Interviewer: An aspartate on one of the target's helices meets both an arginine and a phenylalanine of our nanobody. The target is an OmpA-like domain-containing protein from an unclassified Acinetobacter, possibly just one domain of it.

Target sequence: MIPVNFRLNTQFSLNQAEQQIIDAVLKNRIIEFESGSAILAASGVQILDEMAVVLKRVRGKKVKILGHTDSSGDADKNIILSQQRADAVKTYLIHKNIPAESLSTEGLGSNKPVADNTTSEGRKKNRRIEFEVL

Starting nanobody: QVQLQESGGGLVQPGGSLRLSCAASGFTFKDYSMRWYRQAPGEEREFVAFIGRKPSLTNYADSVKGRFTISRDNGKNTLYLQMNSLKPEDTAVYFCVASDKSGNRSWGQGTQVTVSS

The predicted pose of the binder on its target:
């Protein structure tokens, strides 16, 4: 398992207990979107319903939603798509009564792969949303 | 060496406008995607806007959509952020960010924007 260590500057430490709870919701599942879009697929909505329950229990913590793509297509369009996907996730969670001020988003495009982009299975793993407790 | 210098910040009343500029040097500006980020006291840095190498490729944080416009002038090596309908919650240090083809980011020093009644 590769831990997500995200530092933009001299950042504070990740909260391990809250991060473990959030990671347990995902547990190797992918929040899926309809192809080439920021529209959540039904399976993605189901995962986010579970995530909303858990996020209500980690109150007082800020969570960053990170969007990723595979390496197919234009790099700048992938940055935009991944940002839009992270924003769609935030919007859905706000509708589930998660405070907007506790959520931030960032689209990373294809810059942080976790799997082999030359295989179909690897590309599926790279097309993902991650949650980071700040 | 990538050099980014923001300017145009200041004190403005709610509902006012500011235009931020970011002068870029030390790299081929047109080959880099660009972003604005902001950081309020005690908060994490927050994405504001993105512009691709093609200037028509733009994206915005929901909190600024319809109020802010990112643009670039590749002839002047300058990135812009037009900020309209400013609110107190827009108060922050604003950073210009350049990304190379590999996603490595270079940050400017920031310019303060203060929106107060």
């Amino acid at each position: 398992m590769i831990p997500v260590n995200f530092r933009l500057n001299t950042q504070f430490s990740l909260n391990q207990a809250e991060q473990q709870i959030i990671d347990a919701v995902l547990k190797n599942r992918i929040i899926e979107f309809e192809s080439g879009s920021a529209i959540l697929a039904a399976s993605g909505v189901q995962i986010l319903d579970e995530m909303a329950v858990v996020l209500k229990r980690v109150r007082g913590k800020k969570v960053k939603i990170l969007g990723h793509t595979d390496s197919s297509g234009d790099a700048d369009k992938n940055i935009i798509l991944s940002q839009q996907r992270a924003d769609a996730v935030k919007t859905y969670l706000i509708h589930k009564n998660i405070p907007a001020e506790s959520l931030s988003t960032e689209g990373l495009g294809s810059n942080k792969p976790v799997a082999d982009n030359t295989t179909s299975e690897g590309r599926k793993k790279n097309r993902r949303i991650e949650f980071e407790v700040l | 060496q990538v050099q980014l210098q923001e300017s145009g910040g200041g004190l403005v009343q709610p509902g006012g406008s500011l235009r931020l500029s970011c002068a870029a040097s030390g790299f081929t500006f047109k080959d880099y995607s660009m972003r604005w980020y902001r950081q309020a006291p005690g908060e994490e840095r927050e994405f504001v806007a993105f512009i691709g190498r093609k200037p028509s490729l733009t994206n915005y944080a929901d909190s600024v959509k319809g109020r802010f416009t990112i643009s670039r002038d590749n002839g002047k090596n300058t990135l812009y952020l037009q900020m309209n309908s400013l609110k107190p919650e827009d108060t922050a240090v604003y950073f210009c960010v350049a990304s190379d083809k590999s996603g490595n980011r270079s940050w400017g020093q920031g310019t303060q924007v203060t929106v107060s009644s």

How do they fit together?

Designer: Every structure and binding change here is computed by a prediction model, not measured. Numbering runs sequentially along each chain, without an antibody scheme. That aspartate is Asp76. The binder's CDR2 covers its helix with Phe50, Arg53, Leu57 and Asn59, while framework Phe47 rests on target Gln83. In CDR3, Arg105 pairs with Glu106 on a target strand.

Interviewer: Could leucine in place of the binder's Thr58 boost binding?

Designer: No, predicted binding stays level. Either side chain at this CDR2 position only grazes target Ile80, so the extra hydrocarbon seems to have little to do. The parent sequence, our best so far, is unchanged.

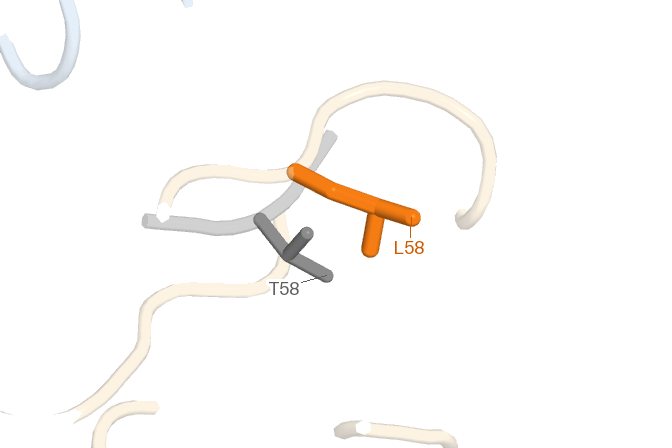
Leucine (orange) in place of Thr58 (gray), with no target residue near enough to appear in the target's blue. Each close-up shows one of several predicted models, with close polar atoms joined by dashes; a bond that most other predictions lack is treated as absent in the text.

Interviewer: Is threonine in place of Leu57 predicted to strengthen or weaken binding?

Designer: To weaken it greatly. Leucine lies against target Lys77, whereas threonine contacts Asp76 instead. A lysine has a long hydrocarbon stem, which leucine probably covers better than a short, polar side chain can.

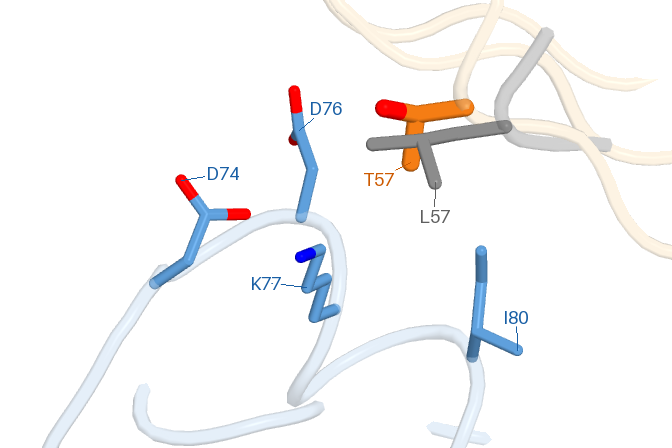
Threonine in place of Leu57, with target Asp74, Asp76, Lys77 and Ile80.

Interviewer: If we put asparagine in place of Arg53, do we lose affinity?

Designer: Yes, predicted affinity falls steeply. Arg53 makes a salt bridge and a backbone hydrogen bond to target Asp76, and the variant cannot be placed reliably on the target. Asparagine is shorter and neutral, so losing the charge pair is a plausible cause.

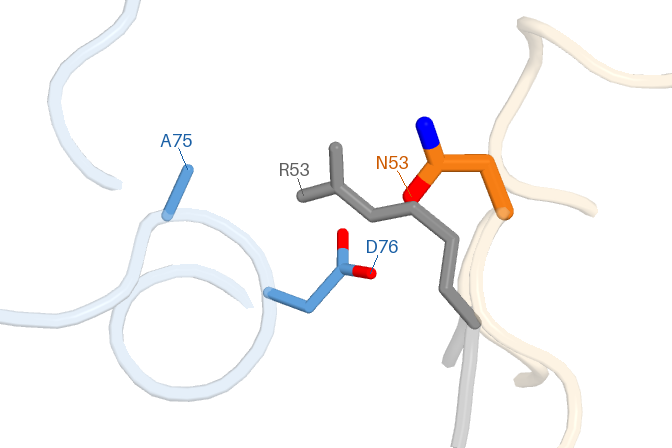
Asparagine in place of Arg53, with target Ala75 and Asp76.

Interviewer: Could tryptophan in place of Asn59 improve binding?

Designer: No, it is expected to reduce binding sharply. Asparagine sits against target Ile80. Tryptophan also reaches Gln83 and Gln84, and binder Leu57 gains contact with Asp76. Those added contacts don't explain the loss, though the bulky ring may suit this partly polar surface poorly.

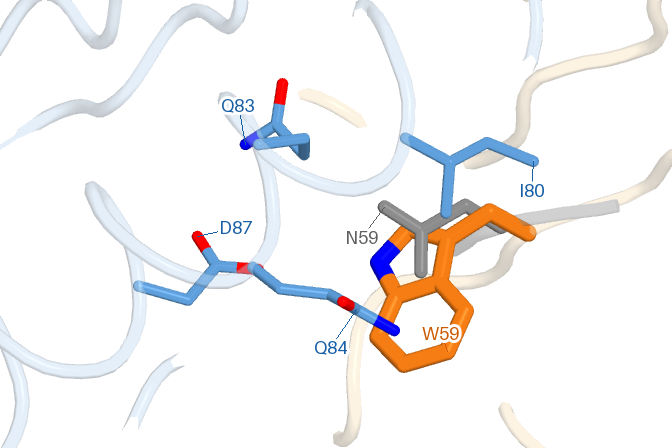
Tryptophan in place of Asn59, with target Ile80, Gln83, Gln84 and Asp87.

Interviewer: Does proline in place of Phe50 strengthen or weaken predicted binding?

Designer: It weakens it severely. The phenyl ring spans target Asp76, Ile79 and Ile80, and with proline no dependable binding arrangement emerges. Proline probably uncovers the isoleucines, and it may also distort the binder's backbone.

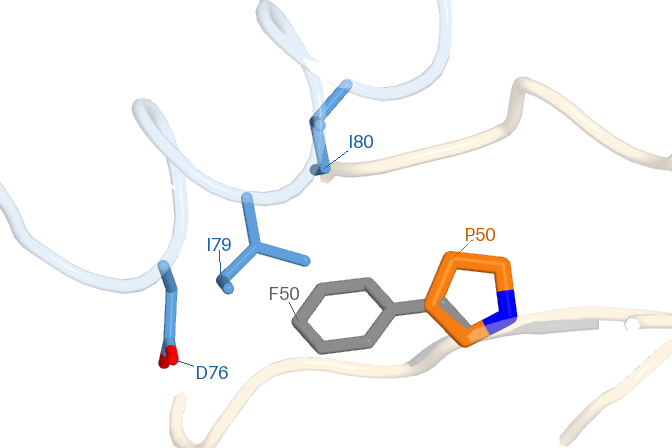
Proline in place of Phe50, laid onto the earlier design's pose, with target Asp76, Ile79 and Ile80.

Interviewer: With leucine in place of Phe29, do we lose affinity?

Designer: No, the prediction is that we gain it. Neither residue at this CDR1 position touches the target consistently, so contacts offer no explanation. An effect on the loop's shape is possible. This variant becomes the parent sequence.

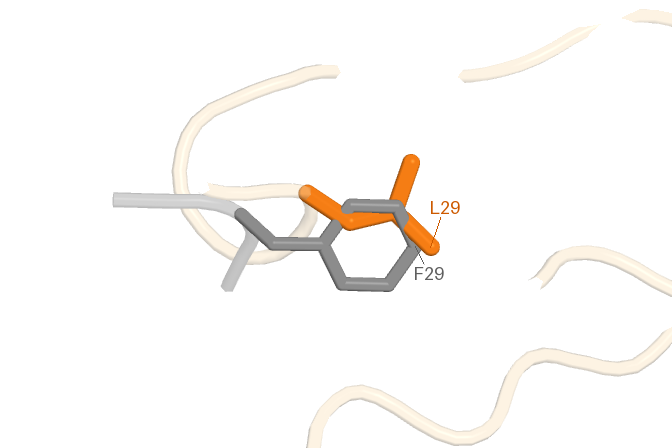
Leucine in place of Phe29, with no target residue close enough to draw.

Interviewer: On that new parent sequence, could leucine in place of Thr58 boost binding?

Designer: No, modelled binding again stays about level. Both residues still just brush target Ile80, and we keep threonine.

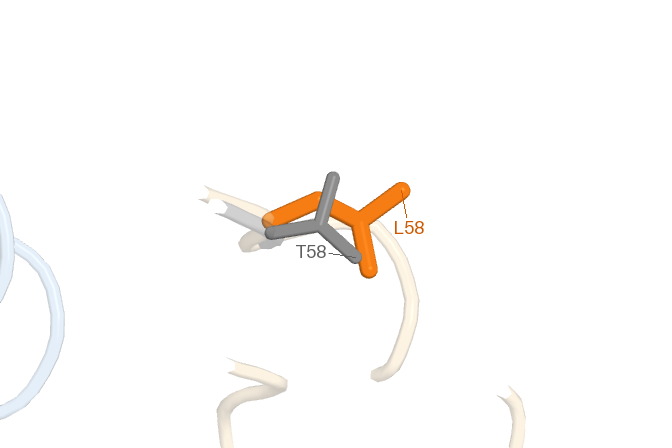
Leucine in place of Thr58, with no target residue within drawing range.

Interviewer: Is lysine in place of Ser33 predicted to strengthen or weaken binding?

Designer: To weaken it a great deal. This CDR1 serine lightly touches target Asp76 and Ile79, and the lysine variant has no trustworthy placement. A positive charge near aspartate sounds attractive, but there may be too little room for so long a side chain.

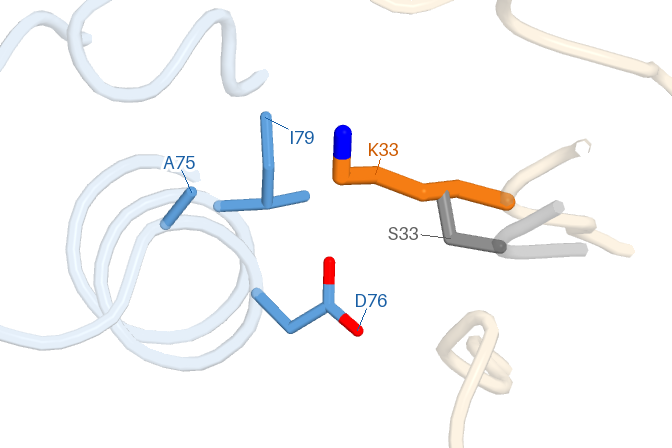
Lysine in place of Ser33, with target Ala75, Asp76 and Ile79.

Interviewer: If the next step puts valine in place of Thr58, does affinity drop?

Designer: No, predicted affinity is roughly kept. Valine skims target Ile80 as threonine does. Elsewhere, target Lys62 loses a backbone hydrogen bond from binder Gly42 and packing from Glu44, and binder Arg105 stops packing against Glu106, all at no evident net cost. The parent sequence stays.

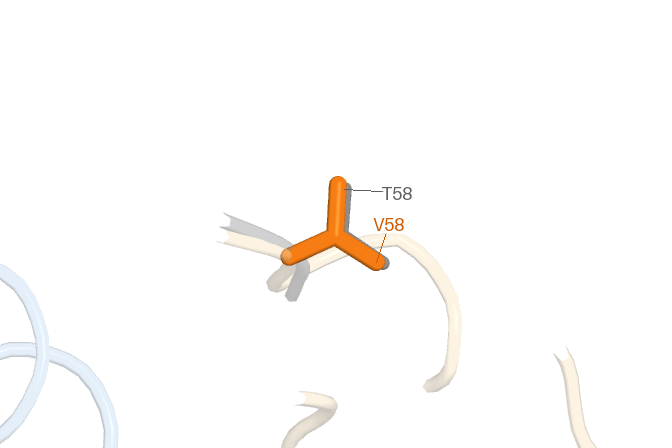
Valine in place of Thr58, with no target residue near enough to show.

Interviewer: Could leucine in place of Gly103 enhance binding?

Designer: No, it is predicted to reduce it. This CDR3 glycine hardly reaches target Asn111. Leucine settles against Asn111 and Lys112, while binder Arg105 loses its packing on Glu106. That loss was tolerated in the previous step, so the trouble may instead be reduced loop flexibility or a greasy group beside polar residues.

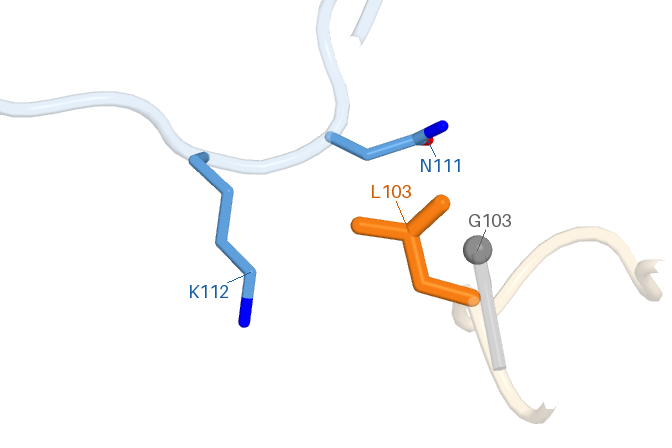
Leucine in place of Gly103, with target Asn111 and Lys112.

Interviewer: Should we expect leucine in place of Arg35 to strengthen or weaken binding?

Designer: It is predicted to strengthen it. Arg35, in CDR1, hydrogen bonds to the backbone of target Gly107, whereas leucine makes no lasting target contact. Binder Arg105 now bonds to that backbone, giving up its packing on Glu106, and binder Ser33 gains a hydrogen bond to Asp76. Removing the long arginine may let its neighbours settle better. The substitution joins Leu29 in the parent sequence.

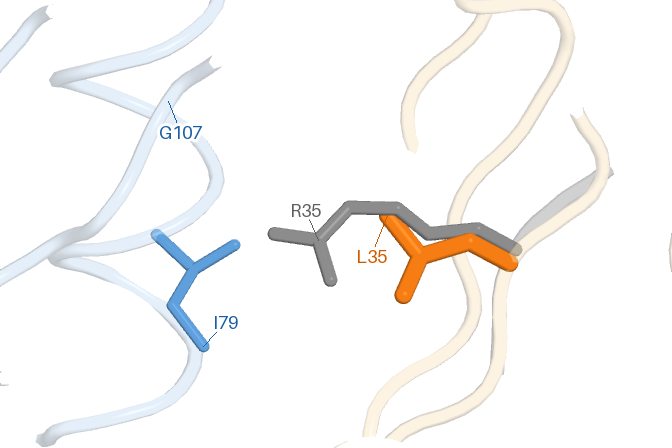
Leucine in place of Arg35, with target Ile79 and Gly107.

Interviewer: Does tyrosine in place of Ser99 cost us affinity?

Designer: Yes, computed affinity falls. This CDR3 serine has only glancing contact with target Asn111. Tyrosine leans on Ile79, and binder Arg105 regains its packing on Glu106. These gains don't account for the decline; perhaps the large ring or its hydroxyl fits awkwardly.

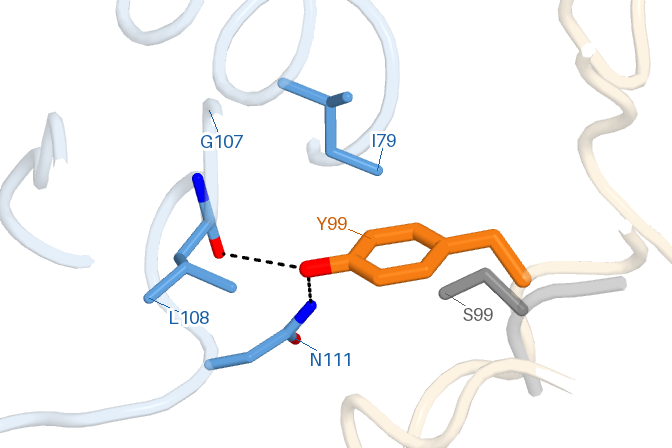
Tyrosine in place of Ser99, with target Ile79, Gly107, Leu108 and Asn111.

Interviewer: Could phenylalanine in place of Leu57 boost binding?

Designer: No, predicted binding declines. Both residues lie against target Lys77, so the difference may be one of shape. Considering threonine's larger loss too, this spot seems to favor a hydrophobic side chain, with leucine fitting better than a flat ring.

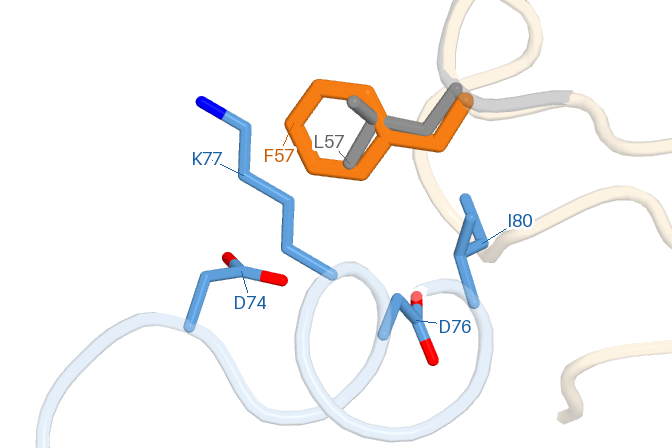
Phenylalanine in place of Leu57, with target Asp74, Asp76, Lys77 and Ile80.

Interviewer: Is leucine in place of Ser99 predicted to strengthen or weaken binding?

Designer: To strengthen it. Serine's faint contact with target Asn111 gives way to packing against Ile79. Tyrosine reaches that isoleucine too, so contact alone is not enough, and the smaller, wholly nonpolar leucine probably matches the space better. We carry it forward with Leu29 and Leu35.

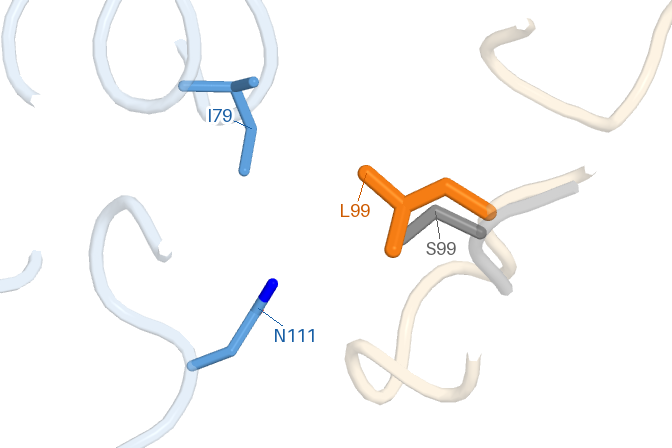
Leucine in place of Ser99, with target Ile79 and Asn111.

Interviewer: If we put leucine in place of Arg53, do we lose affinity?

Designer: Yes, predicted affinity drops heavily. The backbone hydrogen bond to target Asp76 survives, but the salt bridge disappears. Together with the asparagine result, this suggests that arginine's charged side chain is what matters.

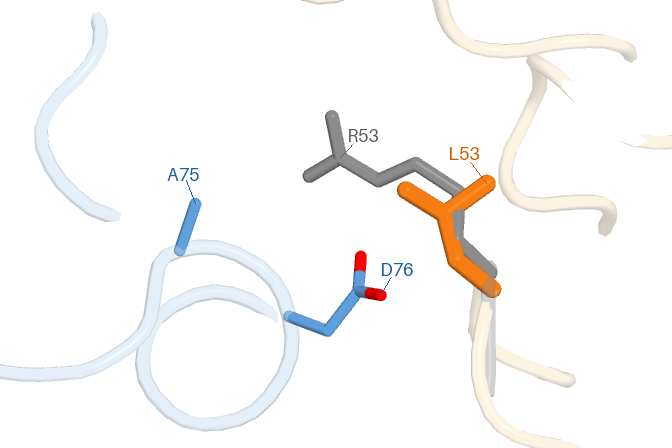
Leucine in place of Arg53, with target Ala75 and Asp76.

Interviewer: Which design comes out best overall?

Designer: The one with leucine in place of each of Phe29, Arg35 and Ser99. Its predicted binding is far better than the starting design's, and its interface is modelled with confidence.

Final sequence: QVQLQESGGGLVQPGGSLRLSCAASGFTLKDYSMLWYRQAPGEEREFVAFIGRKPSLTNYADSVKGRFTISRDNGKNTLYLQMNSLKPEDTAVYFCVALDKSGNRSWGQGTQVTVSS

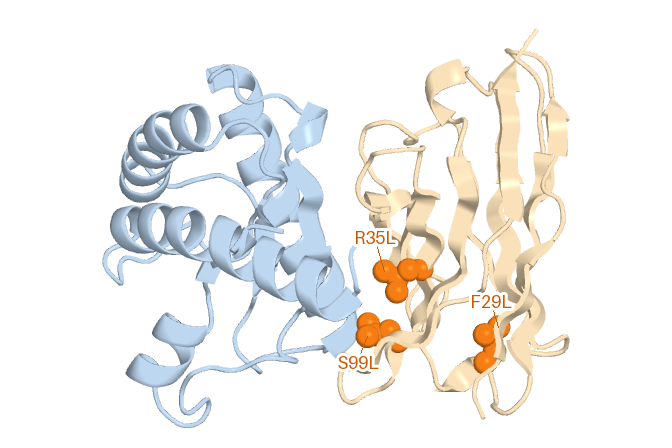
The whole final complex, with the target pale blue, the binder pale orange, and the side chains of Leu29, Leu35 and Leu99 as orange spheres.

Interviewer: So what does this target want from a binder?

Designer: The predictions favor polar partners for target Asp76 and hydrophobic cover for the nearby Ile79 and Ile80. On the binder, that means arginine at 53 for the salt bridge, a small hydrogen bonding serine at 33, a phenyl ring at 50 across the isoleucines, and leucine at 99 against Ile79. Leucine at 57 suits target Lys77, while asparagine at 59 rests on Ile80 and, in the final model, hydrogen bonds to Gln84.

Beside the helix, binder Arg105 links target Glu106 and Gly107. Framework Gly42, Glu44 and Phe47 meet target Lys62, Leu134 and Gln83 respectively, though no substitution tests these positions or Arg105. Leucines at binder positions 29 and 35 appear to help indirectly, and position 58 accepts leucine or valine without benefit.

The predictions argue against neutral replacements at 53, proline at 50, lysine at 33, threonine or phenylalanine at 57, tryptophan at 59, tyrosine at 99 and leucine at 103. Several of those add contacts and still fare worse, so the models favor matching each side chain's size and chemistry to its spot over simply touching more of the target.